User: How can a nanobody grip a surface where hydrophobic side chains and exposed strand backbone lie among charged groups that are costly to strip of water? The target is an acylphosphatase from Agarivorans.

Target sequence: MFCLKALAKGKVQGVGYRYHTQLKALKLDLVGYAKNLDSGDVEVVAEGEEAKLLELLSHLHQASPYAAVQEVKTLKMLPIEQLSYSGFNTY

Starting nanobody: EVQLVESGGGLVQPGGSLRLSCVGSGRASISGSTGWYRQAPGQEPEFLARILLGGLILYADSVKGRFTISRDLAKSTVYLQMDYLKPEDTAVYYCNAYNYDTKESAWGQGTQVTVSS

Predicted complex (target, then binder):
Amino acid sequence: MFCLKALAKGKVQGVGYRYHTQLKALKLDLVGYAKNLDSGDVEVVAEGEEAKLLELLSHLHQASPYAAVQEVKTLKMLPIEQLSYSGFNTY
Amino acid sequence: EVQLVESGGGLVQPGGSLRLSCVGSGRASISGSTGWYRQAPGQEPEFLARILLGGLILYADSVKGRFTISRDLAKSTVYLQMDYLKPEDTAVYYCNAYNYDTKESAWGQGTQVTVSS
Repeated sequence: MFCLKALAKGKVQGVGYRYHTQLKALKLDLVGYAKNLDSGDVEVVAEGEEAKLLELLSHLHQASPYAAVQEVKTLKMLPIEQLSYSGFNTY
Repeated sequence: EVQLVESGGGLVQPGGSLRLSCVGSGRASISGSTGWYRQAPGQEPEFLARILLGGLILYADSVKGRFTISRDLAKSTVYLQMDYLKPEDTAVYYCNAYNYDTKESAWGQGTQVTVSS
């Protein structure tokens, strides 16, 4: 299992981005969160199978029809032995 | 027992290039998911690049366009080609291999890269 941390930049707050990200993560059996940052970015942390994390990462470029995603930065991709979350939440 | 050995570090001028090697041995396998990380003094470890089972590649944004990961399965080796090196690339560079069957990872001992004029 891996922990992915990504940063979504652009018009990504107030456009349903975190909600659509949450829905996709749940369909992929991933745990973690999507969080609005004071910078205007969305931070996404997801944990689970490597292949499912890559599907989520691909989705982050277009997660909401109302978002204008400029960039998705991959900040972390770390091997883990245990999940750190029990669901996928928005903040 | 899982063993990984990094090599190819050294002193280089800004703008220069280095190629790092990560050689797997024993029960170590680089055929699964293998990646490169670095740690500078006083900082947390940083993800750089990972080559996955099936050959998919993921790069950290900080090194896209300058670093290239590749794998030679016949030599049990994963490479990190580093171009246009900057002083901020100074760190100890580590490789990590993840075994999908055992669900365990292994780390190498690290190789020092120093970029200084």

Advisor: It has to cover the nonpolar parts while giving buried polar groups new partners. The structures here are computed, so every effect on binding is a prediction and none is a measurement. Numbering is sequential along each chain, with no antibody scheme.

In the starting model, the binder's Ser33 and Tyr100 hydrogen-bond to the target's helical Glu50, while its Tyr37 and Tyr98 bond to the target's backbone at Met77 and Met1. Binder residues Phe47, Arg50, Leu52 and Leu58 lie against neighbouring strand and helix surfaces. This design is the first parent, the running best against which a variant is judged.

User: What does L52R/Y98M do?

Advisor: It is predicted to be very harmful, and no reliable binding pose emerges. In the parent, CDR2 Leu52 rests on the target's Glu50 and Leu54, and CDR3 Tyr98 lies against target Phe2 while bonding to the Met1 backbone. Arginine brings charge to a partly nonpolar patch, and methionine lacks tyrosine's ring and hydroxyl. Either could be responsible.

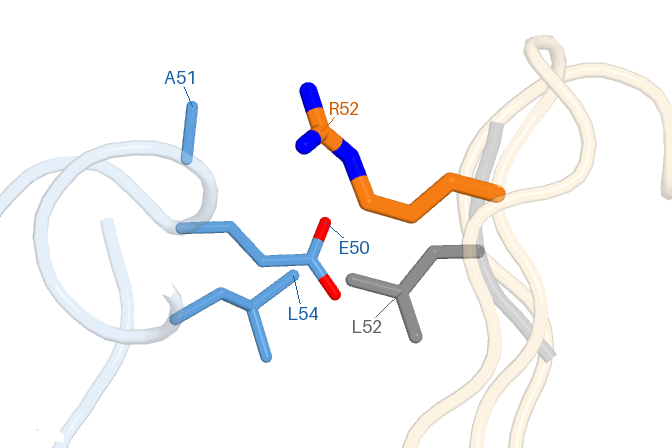
L52R beside target Glu50, Ala51 and Leu54, with the old side chain gray, the new one orange and target residues blue. Here and below, any dashes link polar atoms that lie close in one sampled model; the text counts only contacts that most of the models share.

User: And S33T/L52F/L56V/Y98H?

Advisor: The modelled interface deteriorates, and the pose shifts. Phe52 spreads over the target's Phe2, Glu50, Leu54 and Met77, but Thr33 lacks serine's bond to target Glu50, and His98 leaves the target's N-terminus for Pro79. Val56, like the leucine before it, only grazes target Leu54. Framework Trp107 gains contact with target Leu78, while contacts with target Lys73 and Lys76 disappear. The broader packing apparently fails to repay the lost hydrogen bonds.

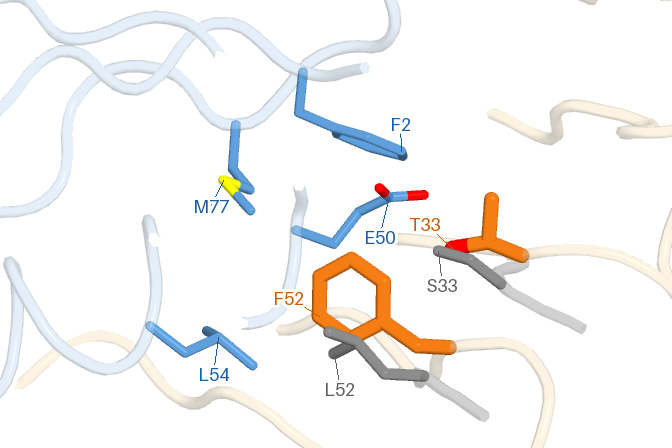
L52F and S33T with target Phe2, Glu50, Leu54 and Met77.

User: What about S105L?

Advisor: This is a much poorer predicted binder, with no dependable pose. Ser105 in CDR3 only brushes the target's Pro79. Leucine might seem a natural partner for a proline ring, and the contacts do not explain its failure here.

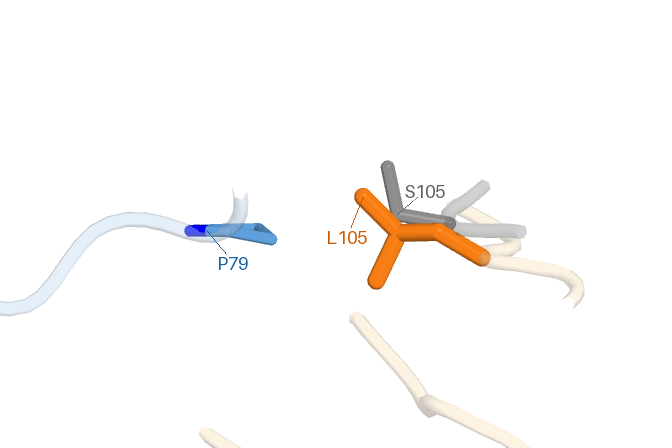
S105L next to target Pro79.

User: How does S33T fare alone?

Advisor: It is predicted to be strongly deleterious, leaving the binder's placement uncertain. Ser33 in CDR1 hydrogen-bonds to target Glu50. Threonine keeps the hydroxyl, but its extra methyl may hinder the orientation that bond needs, which would fit the bond's absence in the earlier Thr33 variant.

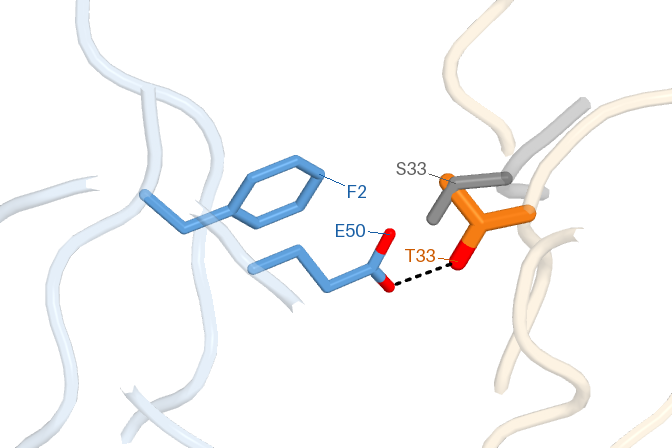
S33T with target Phe2 and Glu50.

User: What happens with L58F/S105T?

Advisor: It underperforms in silico. Leu58 in CDR2 sits on the target's strand residues Thr74 and Met77, whereas Phe58 lies on the helix at Leu54 and Leu57. Thr105 settles against target Pro79, and the binder's Tyr37, Asn96 and Trp107 gain packing along that strand. However, Tyr98 loses its backbone bond, and Phe47 and Asp61 let go of target Lys76 and Lys73. The trade seems unfavorable, though neither replacement is isolated.

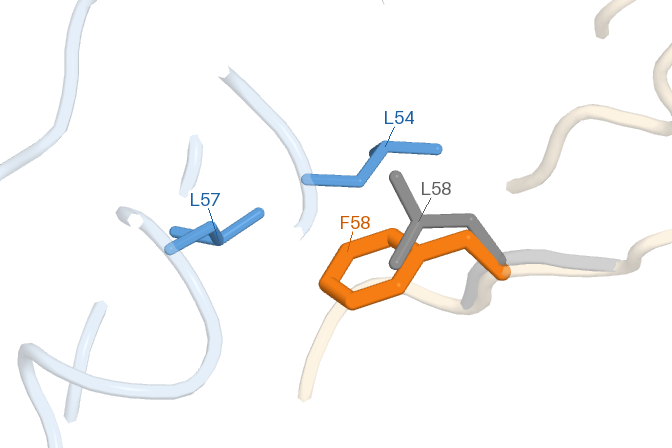
L58F with target Leu54 and Leu57, the old binder superimposed on the new pose.

User: And L52I/S105N?

Advisor: The modelled interface improves, and this variant becomes the parent. Ile52 keeps leucine's contacts with target Glu50 and Leu54, while Asn105 rests against target Pro79, which serine hardly reached. A differently branched hydrocarbon and a slightly longer polar group may refine the existing fit, but their contributions cannot be separated.

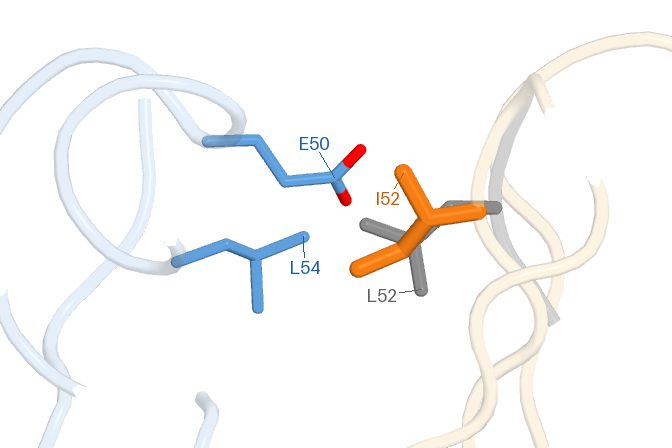
L52I against target Glu50 and Leu54.

User: What comes of L56W/L58M/N96P/Y100S?

Advisor: The set is predicted to be very harmful, and the model finds no convincing complex. The parent's Leu56 and Asn96 are marginal contacts, but Leu58 covers target Thr74 and Met77, and Tyr100 both bonds to and leans on target Glu50. Serine probably cannot span that distance, and proline removes a backbone NH. The blame could lie with any of the four.

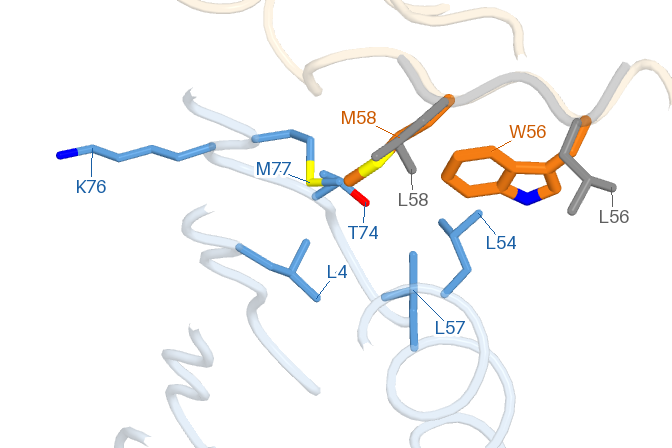
L58M and L56W overlaid on the earlier pose, with target Leu4, Leu54, Leu57, Thr74, Lys76 and Met77.

User: How about R50Y/Y59S?

Advisor: It underperforms badly in silico, without a trustworthy pose. In this parent, the binder's CDR2 Arg50 lies against target Phe2 and forms a salt bridge with target Glu50. Tyrosine could offer packing but no positive charge. The binder's Tyr59 only skims target Thr74, so losing arginine is the likelier cause, although that is an inference.

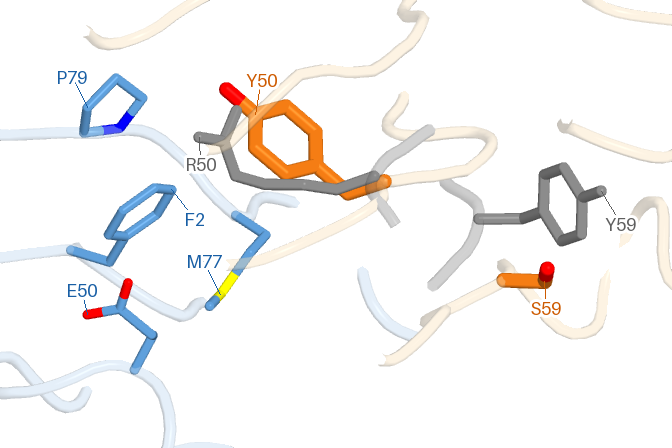
R50Y and Y59S with target Phe2, Glu50, Met77 and Pro79.

User: What does Y98P do?

Advisor: The modelled interface deteriorates sharply, and no pose is well supported. Proline cannot reproduce Tyr98's reach to the target's Met1 backbone and Phe2 ring, and it may also distort CDR3. As a lone replacement, it shows how sensitive this position is.

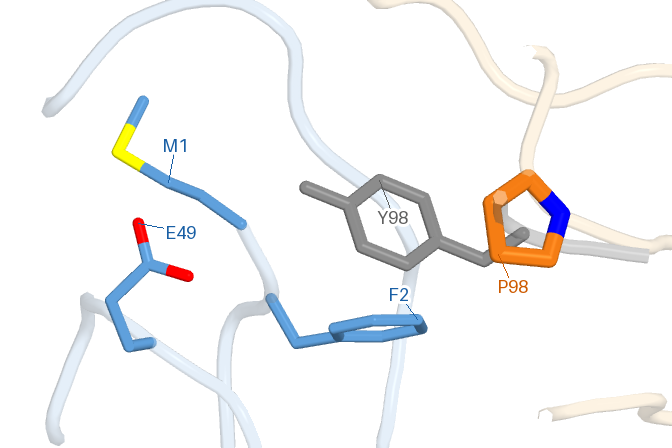
Y98P superimposed on the earlier pose, with target Met1, Phe2 and Glu49.

User: And S33T/Y59H?

Advisor: This pair is predicted to be strongly deleterious, again with no settled binding mode. The bond from Ser33 to target Glu50 is at stake, along with Tyr59's faint touch on target Thr74. S33T alone did comparable damage in the earlier parent, so little can be concluded about histidine.

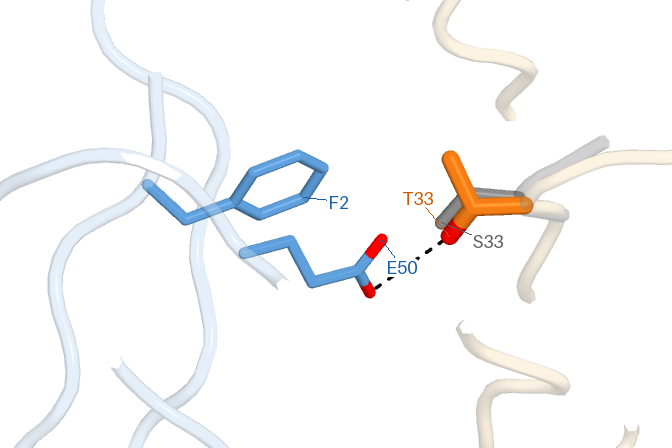
S33T near target Phe2 and Glu50.

User: What about L56F?

Advisor: It is predicted to be beneficial and is carried into the parent. Leu56 in CDR2 scarcely reaches the target's Leu54, whereas Phe56 lies against it. The larger, flat side chain plausibly shields more of that hydrophobic helix surface from water. With nothing else changed, the gain belongs to this replacement.

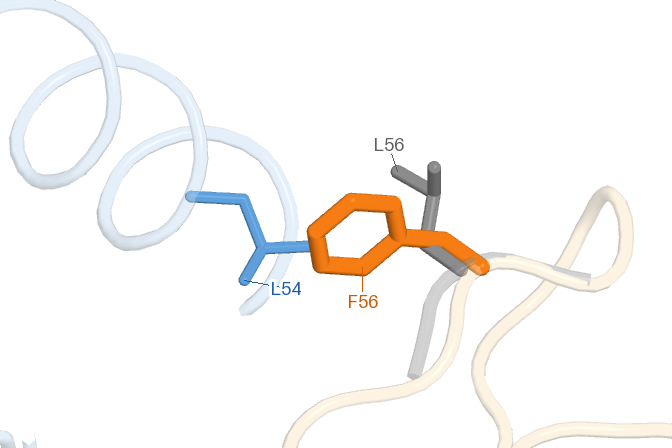
L56F beside target Leu54.

User: How does A28G fare?

Advisor: It is a poorer predicted binder. Neither alanine nor glycine at this CDR1 position keeps steady contact with the target, so the contacts offer no explanation. Glycine might loosen the loop, but that is conjecture.

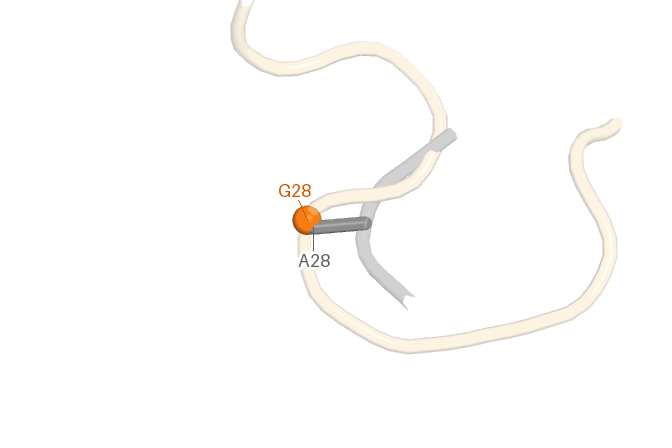
A28G, with no target residue near enough to draw.

User: And A28G/I30V/L53K/E104R?

Advisor: This variant outperforms the parent in silico and takes its place. None of the four positions touches the target consistently, before or after. L53K and E104R make the binder more positive, which might suit a site bearing the target's Glu49 and Glu50, and loop shape could also matter. A28G was unfavorable alone, so the gain presumably involves its companions, though none can be singled out.

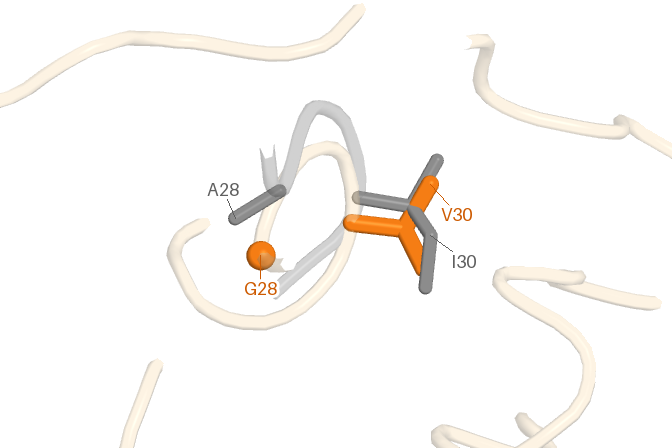
A28G and I30V, with no target residue close enough to appear.

User: What happens with N96V?

Advisor: It is predicted to be very harmful, and the binder no longer docks convincingly. Asn96, at the base of CDR3, makes only glancing contact with target Pro79, too little to explain so large an effect. Its amide may help organize the binder itself, a role valine could not fill.

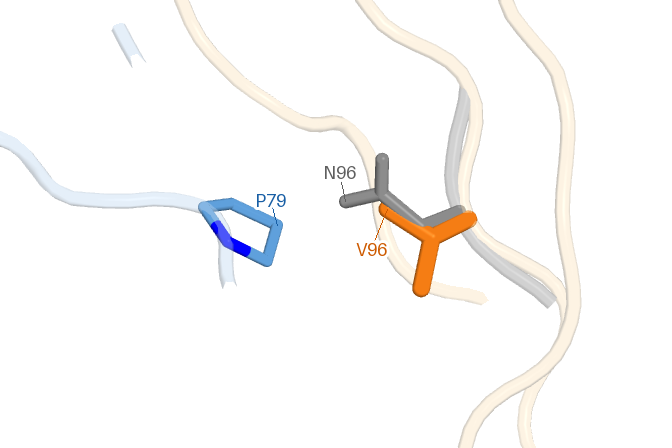
N96V overlaid on the earlier pose, beside target Pro79.

User: What about R50G/F56Q/L58E/N105G?

Advisor: The modelled interface deteriorates severely, leaving no credible pose. The glycines remove Arg50's salt bridge and packing, along with Asn105's contact with target Pro79. Glutamine and glutamate put polar groups where Phe56 and Leu58 covered the target's Leu54, Thr74 and Met77. Each change is a plausible liability, and their shares are unknown.

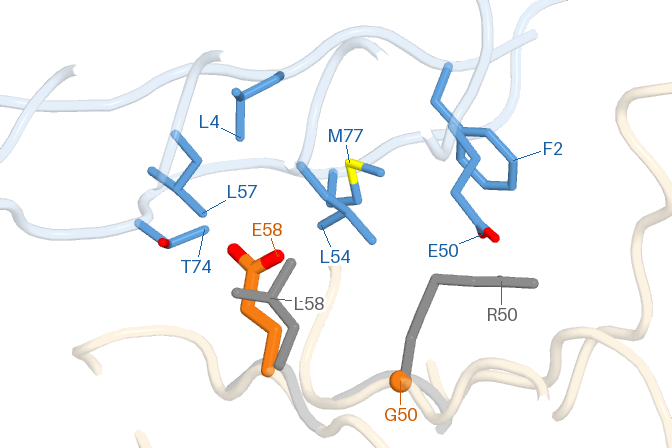
L58E and R50G laid over the earlier pose, with target Phe2, Leu4, Glu50, Leu54, Leu57, Thr74 and Met77.

User: And R50Q/Y59E?

Advisor: It is a far poorer predicted binder, whose position on the target is unresolved. Glutamine can hydrogen-bond but cannot replace Arg50's charge pairing with target Glu50, while Glu59 adds negative charge where tyrosine grazed target Thr74. Every variant lacking Arg50 does badly, which suggests it matters, though each carries other replacements too.

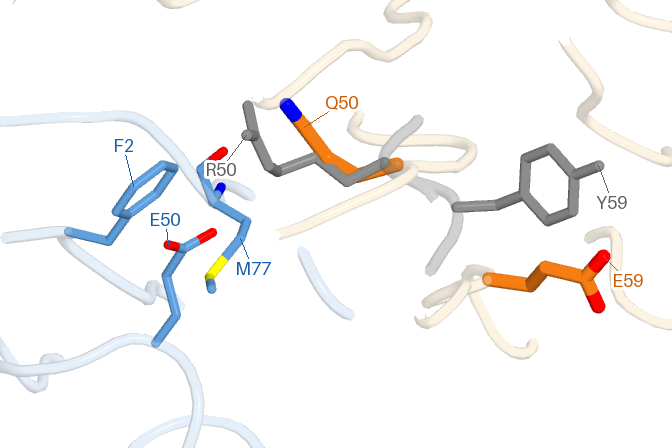
R50Q and Y59E with target Phe2, Glu50 and Met77.

User: What does Y98G do?

Advisor: It is predicted to be strongly deleterious. Gly98 holds no steady contact, giving up tyrosine's interactions with target Met1 and Phe2. The damage spreads: the binder's Tyr100 loses its bond and packing with target Glu50, and its Lys103 loses a salt bridge to target Glu49. Tyr98 therefore seems to brace CDR3 as well as touch the target.

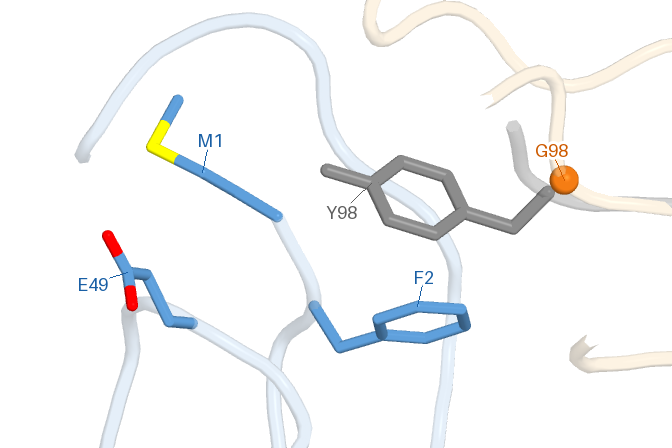
Y98G with target Met1, Phe2 and Glu49.

User: Which design comes out best overall?

Advisor: The one carrying A28G/I30V/L52I/L53K/L56F/E104R/S105N. It is a far better predicted binder than the start, and its interface is modelled with confidence.

Final sequence: EVQLVESGGGLVQPGGSLRLSCVGSGRGSVSGSTGWYRQAPGQEPEFLARIIKGGFILYADSVKGRFTISRDLAKSTVYLQMDYLKPEDTAVYYCNAYNYDTKRNAWGQGTQVTVSS

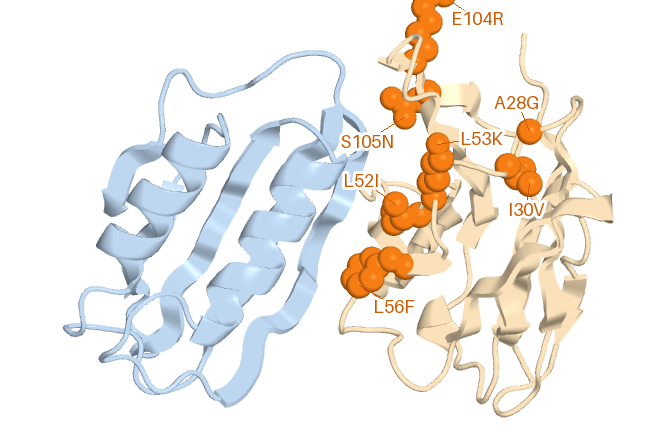
The final complex, with the target pale blue, the binder pale orange and side chains that differ from the start as orange spheres.

User: So what does this target want from a binder?

Advisor: The predictions favor polar partners around the target's Glu50: a small hydroxyl from Ser33, a long-reaching one from Tyr100 and a positive charge from Arg50, with Lys103 pairing with neighbouring target Glu49. They also favor Tyr98, which combines aromatic packing on target Phe2 with a bond to the Met1 backbone.

Hydrophobic cover comes from Ile52 and Phe56 over target Leu54, and from Leu58 and Phe47 over the strand around target Thr74 and Met77. Tyr37 bonds to that strand's backbone and joins Asn105 and Trp107 at target Pro79. Asp61 pairs with target Lys73 and makes a backbone bond to Thr74, despite the like charge of target Glu71 nearby. The roles of these framework residues rest on the modelled contacts alone.

The clearest things to avoid are threonine at binder position 33, valine at 96, proline or glycine at 98 and leucine at 105. Removing Arg50 or putting charge on the hydrophobic contacts also looks risky, on evidence from combined replacements. Overall, the predictions favor keeping the hydrogen-bond network intact while refining the packing at its edges.